Mutating a minibinder against proline iminopeptidase

The target is proline iminopeptidase from Pseudomonadota, possibly a single domain of it.

Target sequence: MADRDPLTFGIAQRHLDALRQVFARHATIDQVLIFGSRARGTARPGSDIDLAVVAPQMTDAEFSTLWNEIDALPILFKIDLLHWDRITNPALKDNALRDGRPLGSPAPLQTKTTEHS

Starting binder: PPFPLSPRAFLNFEKLYRQVRSVKLTSADPAERRRRAEAVIREKLQDPAYAELKPLLEIILAQGVELIQRYYREYEPYQAYYEEERERILAQ

Structure prediction before any mutation:
């Protein structure tokens, strides 16, 4: 059991801060989930960063802008970005839900989560 | 043989391939997947950073965007070289 800070997922704090700053520029984002090996705790030093953006109101054009902003960051790791609300493959969604962990979302929980539990 | 690409152009081609793969996951309809993939590629044709890729991207659009994976896989024997060059580019 590699007991890393679960909020960093083996990603340097400067990279997490840069990612969060990009996501903060998009008000349509409800939450960002990290999934895959980094979320499962099985990542190797060069592992990809697999992210899913929960953003029901985000258009394809805005998602493309977000992708380009993420690509512009000076981060050595390869970043895969999925628009959660547009994914149609049920197995992929189930896997991401099972493994997915919040990447320190700028909002306190998803918009589908009530402010009132 | 692969379409010759500089390390920076390959970095950009790899980023584009990943983006195309991502948008193809947003529909079960093959025609919609093709339209979304084409839109991404056409957007990059307008970006001066992708100028070196223009001939390759035009071939992919003309012959079918499904071929982007085949062209990308032709660089598999060279992946170690491109990974080292990527590190140099990003380490600046």
């Amino acid at each position: 059991m590699a007991d890393r800070d679960p909020l960093t997922f083996g990603i340097a704090q400067r990279h997490l801060d840069a990612l969060r700053q990009v996501f903060a520029r998009h008000a349509t984002i409800d939450q960002v989930l990290i999934f895959g090996s980094r979320a499962r705790g099985t990542a190797r030093p060069g592992s990809d960063i697999d992210l899913a953006v929960v953003a029901p109101q985000m258009t394809d054009a805005e998602f493309s802008t977000l992708w380009n902003e993420i690509d512009a960051l000076p981060i050595l790791f390869k970043i895969d970005l999925l628009h959660w609300d547009r994914i149609t493959n049920p197995a992929l969604k189930d896997n991401a839900l099972r493994d997915g962990r919040p990447l320190g979302s700028p909002a306190p929980l998803q918009t589908k989560t009530t402010e009132h539990s | 043989p692969p379409f010759p690409l500089s390390p920076r152009a390959f970095l950009n081609f790899e980023k584009l391939y990943r983006q195309v793969r991502s948008v193809k996951l947003t529909s079960a309809d093959p025609a919609e997947r093709r339209r979304r993939a084409e839109a991404v590629i056409r957007e990059k044709l307008q970006d001066p950073a992708y100028a070196e890729l223009k001939p390759l991207l035009e071939i992919i659009l003309a012959q079918g965007v499904e071929l982007i994976q085949r062209y990308y896989r032709e660089y598999e024997p060279y992946q170690a070289y491109y990974e080292e060059e990527r590190e140099r580019i990003l380490a600046q």

All structures and binding effects described here are computed predictions, not measurements.

Problem: What verdict would you give Gln19Arg, in the binder's first helix, for predicted binding?

Solution: Favourable; predicted binding goes up. Gln19 rests against the target's Trp67. Arginine keeps that contact and adds hydrogen bonds to the target's Ser64 and Asn68, so a long hydrogen-bond donor seems to suit this helical face. Elsewhere, binder Arg18 leaves Trp67 and binder Leu90 meets target Pro74. This variant becomes the baseline.

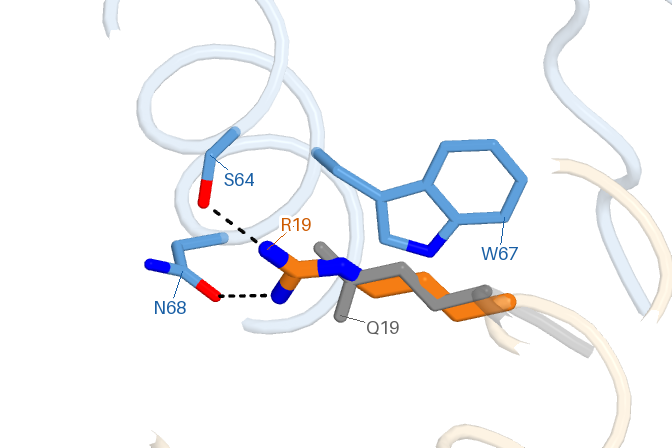
Gln19Arg beside Ser64, Trp67 and Asn68, with the old side chain gray, the new one orange and target residues blue. Dashes in these pictures mark polar contacts in a single prediction; only those that persist from model to model count as bonds in the text.

Problem: What's the verdict on Ser22Asn, a turn further along that helix?

Solution: Unfavourable, with weaker predicted binding. Ser22 lies against the target's Trp67 and hydrogen-bonds to the backbone of its Leu81. Asparagine still touches Trp67 and reaches target Leu82, but the backbone bond disappears. The longer side chain probably cannot put its donor where serine holds its hydroxyl.

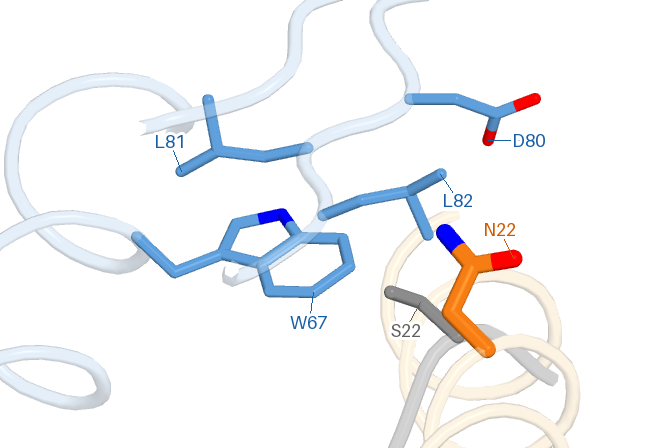
Ser22Asn with target Trp67, Asp80, Leu81 and Leu82.

Problem: Is the Arg19Ile variant predicted to be the better binder here?

Solution: No, it is predicted to be far worse. The model cannot place this binder with confidence, so there are no new contacts to read. Isoleucine cannot hydrogen-bond to the target's Ser64 and Asn68, but the original glutamine manages without those bonds. A short, branched, nonpolar side chain may also simply fit badly here.

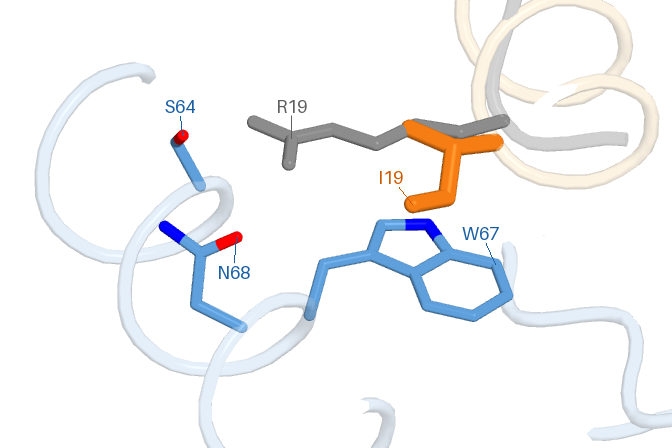
Arg19Ile with target Ser64, Trp67 and Asn68.

Problem: Is Pro55Glu, in the binder's third helix, an upgrade?

Solution: Yes, a predicted upgrade. Neither residue makes steady contact with the target. Elsewhere, binder Leu25 gains contact with target Leu92, and binder Thr26 with target Ile87. Replacing a proline may relax the helix and shift how the binder sits, though that is only an inference. The baseline now carries Gln19Arg/Pro55Glu.

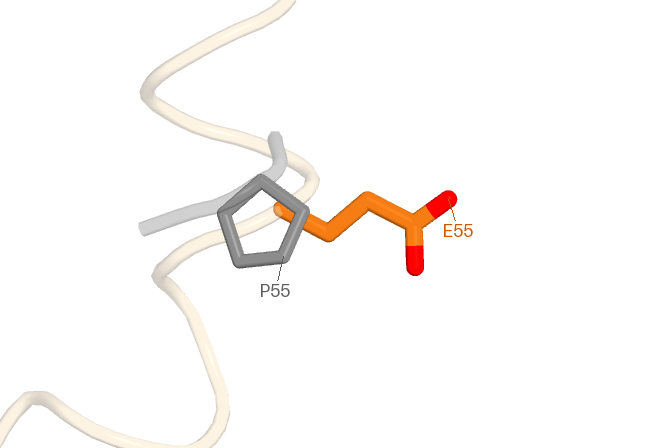
Pro55Glu, with no target residue close enough to draw.

Problem: How would you call Arg33Phe, in the binder's second helix?

Solution: Favourable; computed binding rises. This position also stays clear of the target, before and after. The binder's Arg86 gains a hydrogen bond to the backbone of target Phe77 and no longer sits near the like charge of target Lys78. The contacts do not explain how the mutation brings this about. Arg33Phe joins the baseline.

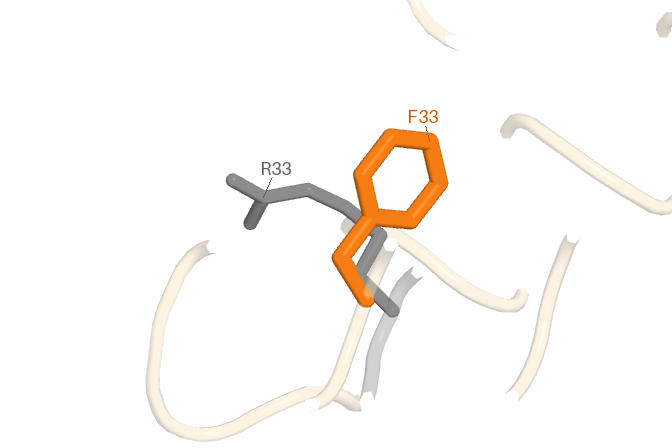
Arg33Phe, with no target residue within drawing range.

Problem: What's the verdict on Ser22Arg?

Solution: Unfavourable, with much weaker predicted binding. Arginine keeps contact with the target's Trp67 and forms salt bridges with its Asp50 and Asp80. However, the hydrogen bond to the target's Leu81 backbone goes, and binder Arg21 loses its own bridge to Asp80. The new charge pairs apparently cannot make up for displacing a small, well-placed serine.

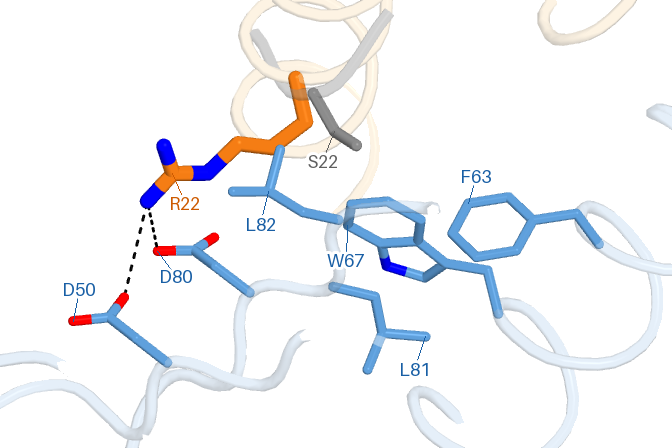
Ser22Arg among target Asp50, Trp67, Asp80 and Leu81.

Problem: Is Ser27Thr, in the loop after the binder's first helix, predicted to bind better?

Solution: No, it is predicted to be comparable. Serine only grazes the target's Thr88, and threonine brushes that residue and the target's Arg86. The extra methyl group seems to find little to do. Binder Arg86 loses its bond to the target's Phe77 backbone at no evident cost, so that bond alone is a poor guide to outcomes.

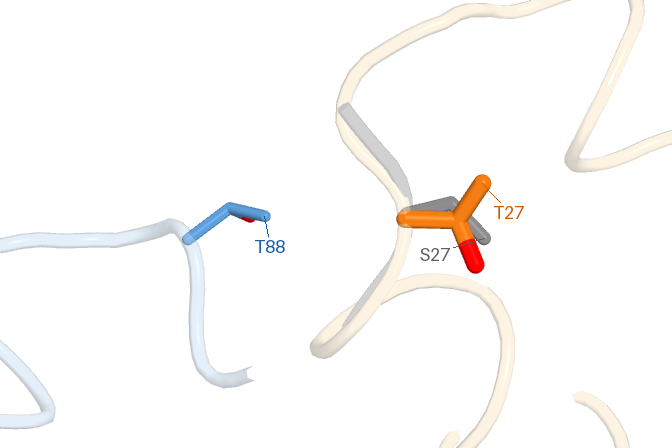
Ser27Thr near target Thr88.

Problem: Is Glu14His, in the binder's first helix, an upgrade?

Solution: No, a large predicted downgrade. Glu14 lies against the target's Lys78 and forms a salt bridge with it. Histidine keeps the contact but has no negative charge to offer, which probably accounts for the drop.

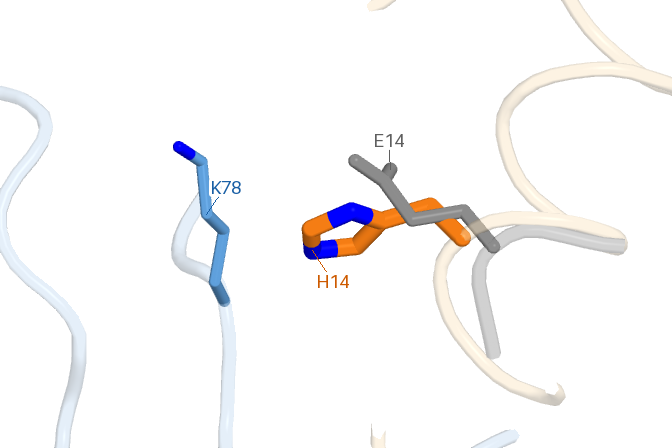
Glu14His beside target Lys78.

Problem: What verdict would you give Ile59Leu, in the binder's third helix?

Solution: Neutral; predicted binding is flat. Neither side chain has a lasting contact with the target, and exchanging similar hydrophobic residues leaves the interface as it was. The baseline keeps isoleucine.

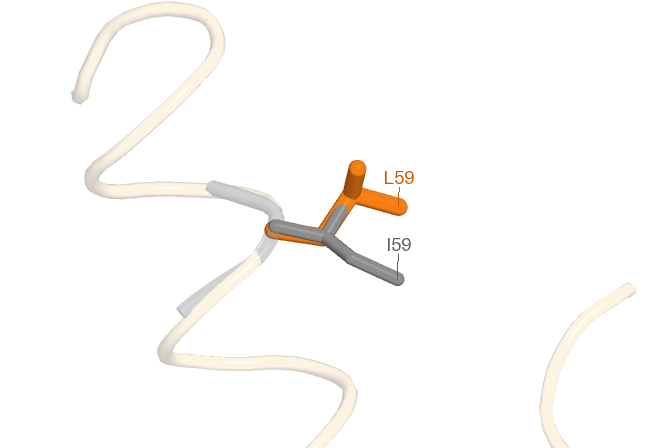
Ile59Leu, with no target residue near enough to show.

Problem: What's the verdict on Lys44Glu, in the binder's second helix?

Solution: Unfavourable: modelled binding weakens. Lys44 donates a hydrogen bond to the target's Asn68. Glutamate is shorter, cannot donate in its charged form, and hardly reaches that residue. Losing the bond is the likely cost.

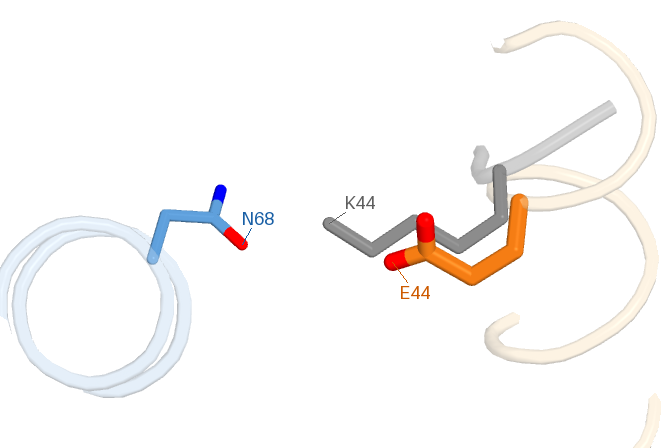
Lys44Glu near target Asn68.

Problem: Is the Thr26Trp variant, at the end of the binder's first helix, predicted to be the better binder?

Solution: No, it is predicted to be much worse. Thr26 nestles against the target's Arg86 and Ile87. Tryptophan gives up Arg86 and spreads across the target's Leu82, Ile87, Leu92 and Ala96, while new backbone hydrogen bonds form with its Thr88. But binder Leu25 loses target Leu82, and binder Arg36 loses its salt bridge to target Asp60. The big ring appears to win its contacts by disturbing the surrounding fit.

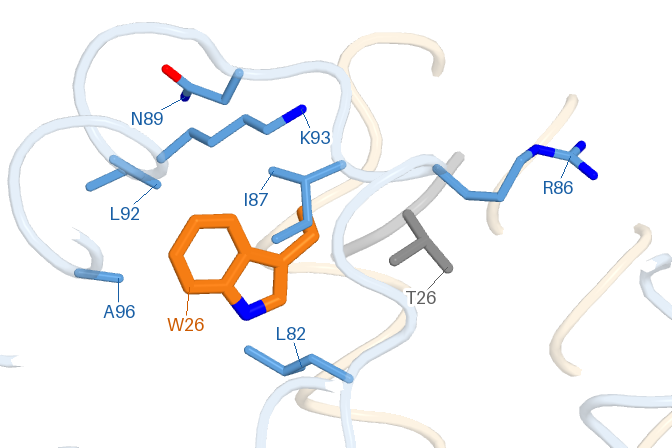
Thr26Trp among target Leu82, Arg86, Ile87, Leu92 and Ala96.

Problem: Is Glu14Phe an upgrade?

Solution: No, a steep downgrade in the prediction. Phenylalanine lies against the target's Lys78, but the salt bridge is gone. Aromatic rings can pair well with lysine, yet here that seems a poor substitute for an opposite charge.

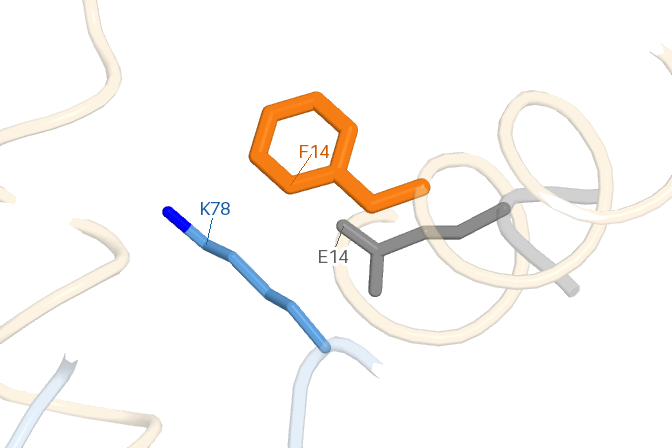
Glu14Phe beside target Lys78.

Problem: How would you call Ser22His?

Solution: Unfavourable; predicted binding falls sharply. Histidine touches the target's Phe63, Trp67 and Leu82, and hydrogen-bonds to the backbone of its His83 in place of Leu81. Binder Leu25 also loses Leu82. Like asparagine and arginine, it is larger than serine and forfeits the Leu81 bond, which points to a tight site with specific geometry.

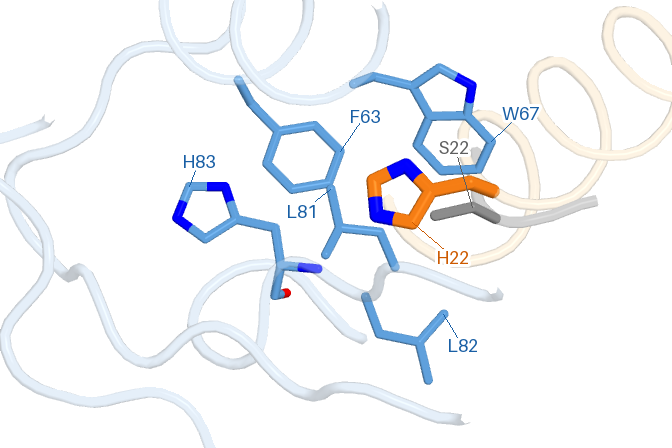
Ser22His among target Phe63, Trp67, Leu81, Leu82 and His83.

Problem: What's the verdict on Thr26Ala?

Solution: Unfavourable, with weaker computed binding. Alanine still meets the target's Arg86 but loses its Ile87. Where tryptophan seems too bulky, alanine is probably too small to span the space that threonine fills.

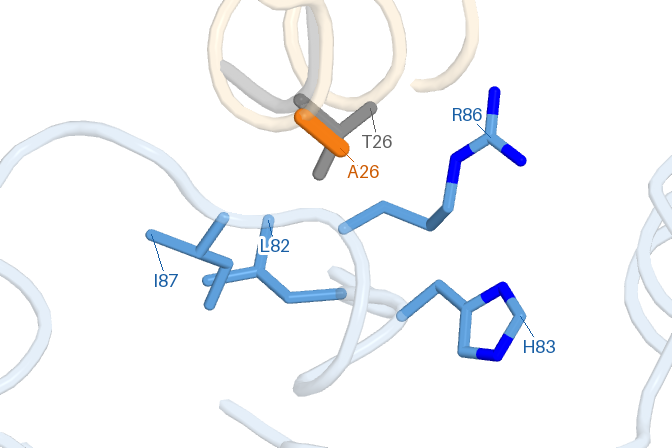
Thr26Ala with target Arg86 and Ile87.

Problem: Is the Thr26Pro variant predicted to be the better binder?

Solution: No, it is predicted to be far worse. Proline keeps the target's Ile87 but loses its Arg86, and binder Leu25 comes away from target Leu92. As with tryptophan, new backbone hydrogen bonds to target Thr88 do not rescue the variant. The rigid ring may distort the end of the helix.

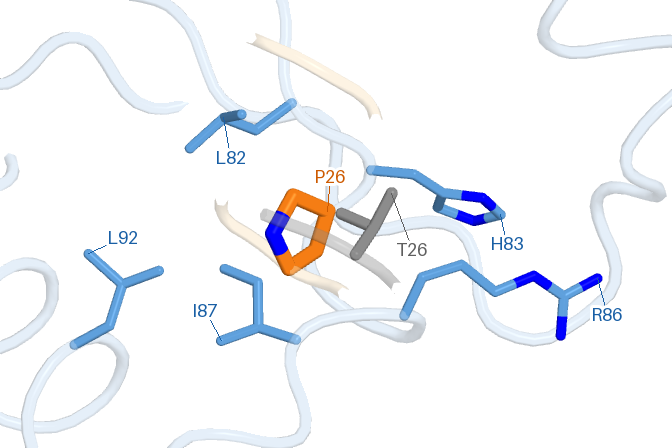
Thr26Pro with target Arg86, Ile87 and Leu92.

Problem: Is Lys15Arg, in the binder's first helix, an upgrade?

Solution: No, more of a predicted sidegrade. Lys15 lies against the target's Asp71 and hydrogen-bonds to its backbone. Arginine does the same and adds a salt bridge to that aspartate. Either long, positive side chain seems to serve, and the baseline keeps lysine.

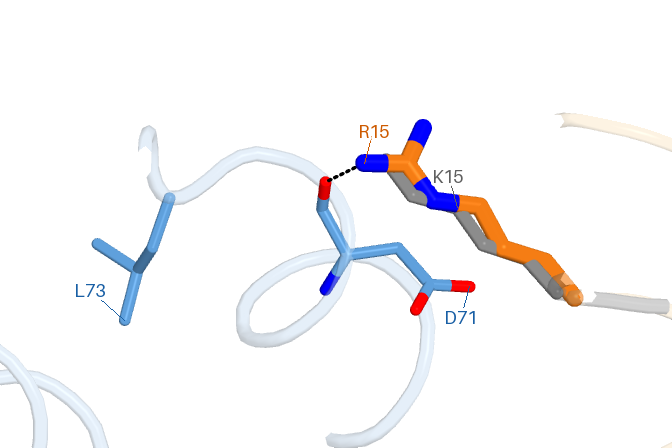
Lys15Arg with target Asp71 and Leu73.

Problem: What verdict would you give Glu83Gln, in the binder's fifth helix?

Solution: Neutral; modelled binding holds level. Glu83 forms a salt bridge with the target's Lys78, whereas glutamine only skims Lys78 and nearby Leu76. This bridge looks dispensable, perhaps because binder Glu14 is still there to pair with the lysine.

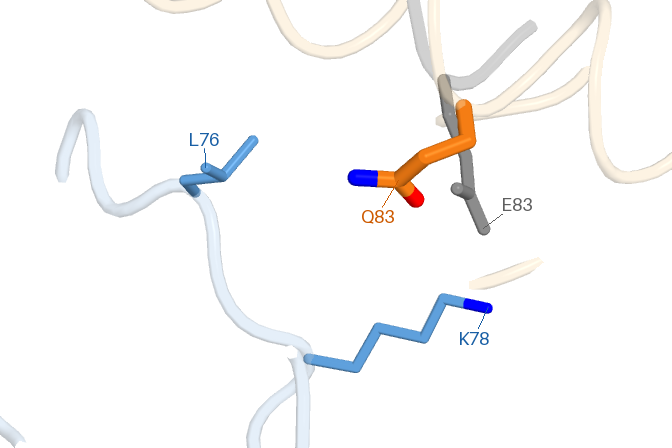
Glu83Gln near target Leu76 and Lys78.

Problem: What's the verdict on Glu87Phe, a turn further along that helix?

Solution: Neutral. Predicted binding is about the same. Glutamate and phenylalanine both rest on the target's Leu76. A hydrophobic ring is a natural partner for leucine, but it finds no further contacts here, and the baseline keeps glutamate.

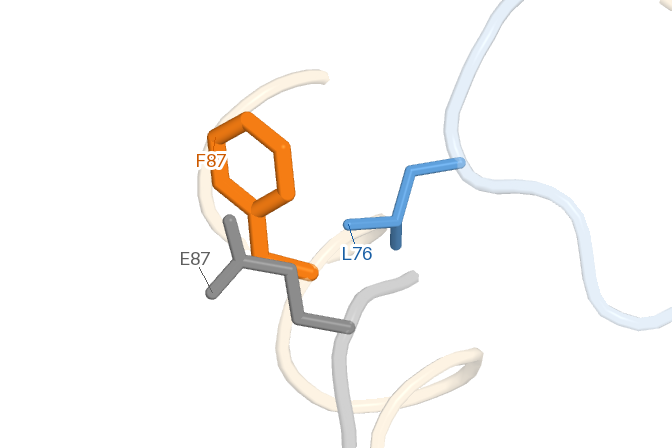
Glu87Phe beside target Leu76.

Problem: Is the Glu14Tyr variant predicted to be the better binder?

Solution: No, it is predicted to be much worse. Tyrosine touches the target's Lys78 without a salt bridge, just as histidine and phenylalanine do. Lost charge is the simplest explanation, although all of these replacements are aromatic, so their shape may contribute too.

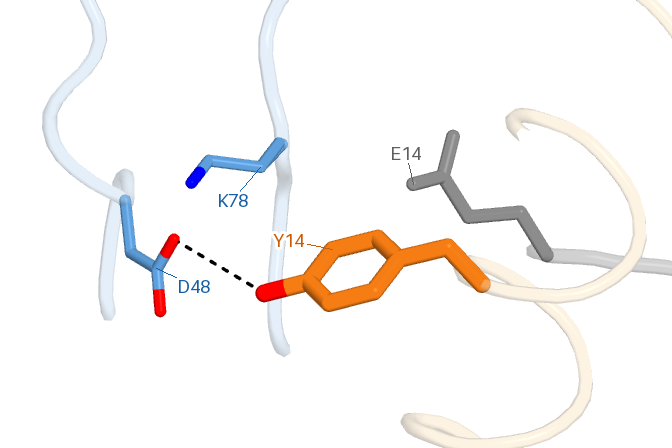
Glu14Tyr with target Asp48 and Lys78.

The best design overall is Gln19Arg/Arg33Phe/Pro55Glu. It is predicted to bind far better than the starting binder, with a confidently modelled interface.

Final binder: PPFPLSPRAFLNFEKLYRRVRSVKLTSADPAEFRRRAEAVIREKLQDPAYAELKELLEIILAQGVELIQRYYREYEPYQAYYEEERERILAQ

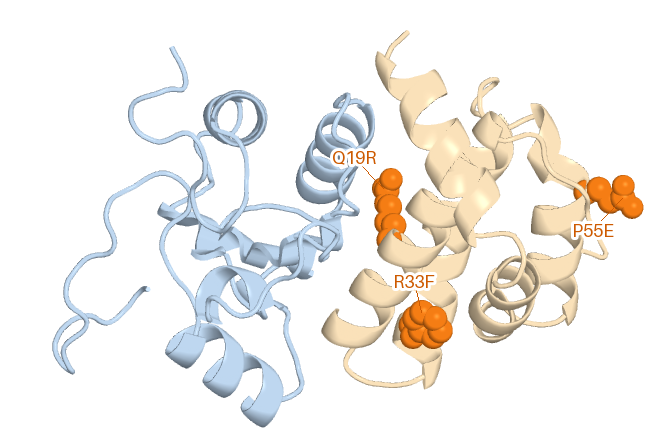
The final complex, with the target pale blue, the binder pale orange and the side chains that differ from the start as orange spheres.

For this target, the predictions favor a binder whose first helix carries a few closely matched side chains. They favor a negative charge at position 14 for the target's Lys78, and lysine or arginine at 15 for its Asp71. At 19 they prefer arginine, which lies on target Trp67 and bonds to Ser64 and Asn68. Position 22 does best with a small serine bonding to the target's Leu81 backbone, and position 26 with a compact threonine spanning its Arg86 and Ile87. In the second helix, lysine at 44 is preferred as a donor to target Asn68.

Binder Arg18 and Arg21 pair with target Asp80, binder Arg36 pairs with target Asp60, and binder Leu25 rests on target Leu82 and Leu92, though none of these is tested by mutation. Binder positions 27, 59, 83 and 87 tolerate the swaps tried, while Phe33 and Glu55 improve predicted binding without steady target contact.

The predictions argue against aromatic rings at 14, isoleucine at 19, larger residues at 22, glutamate at 44, and tryptophan, alanine or proline at 26. In these models, extra contacts tend not to pay when they displace ones that already fit.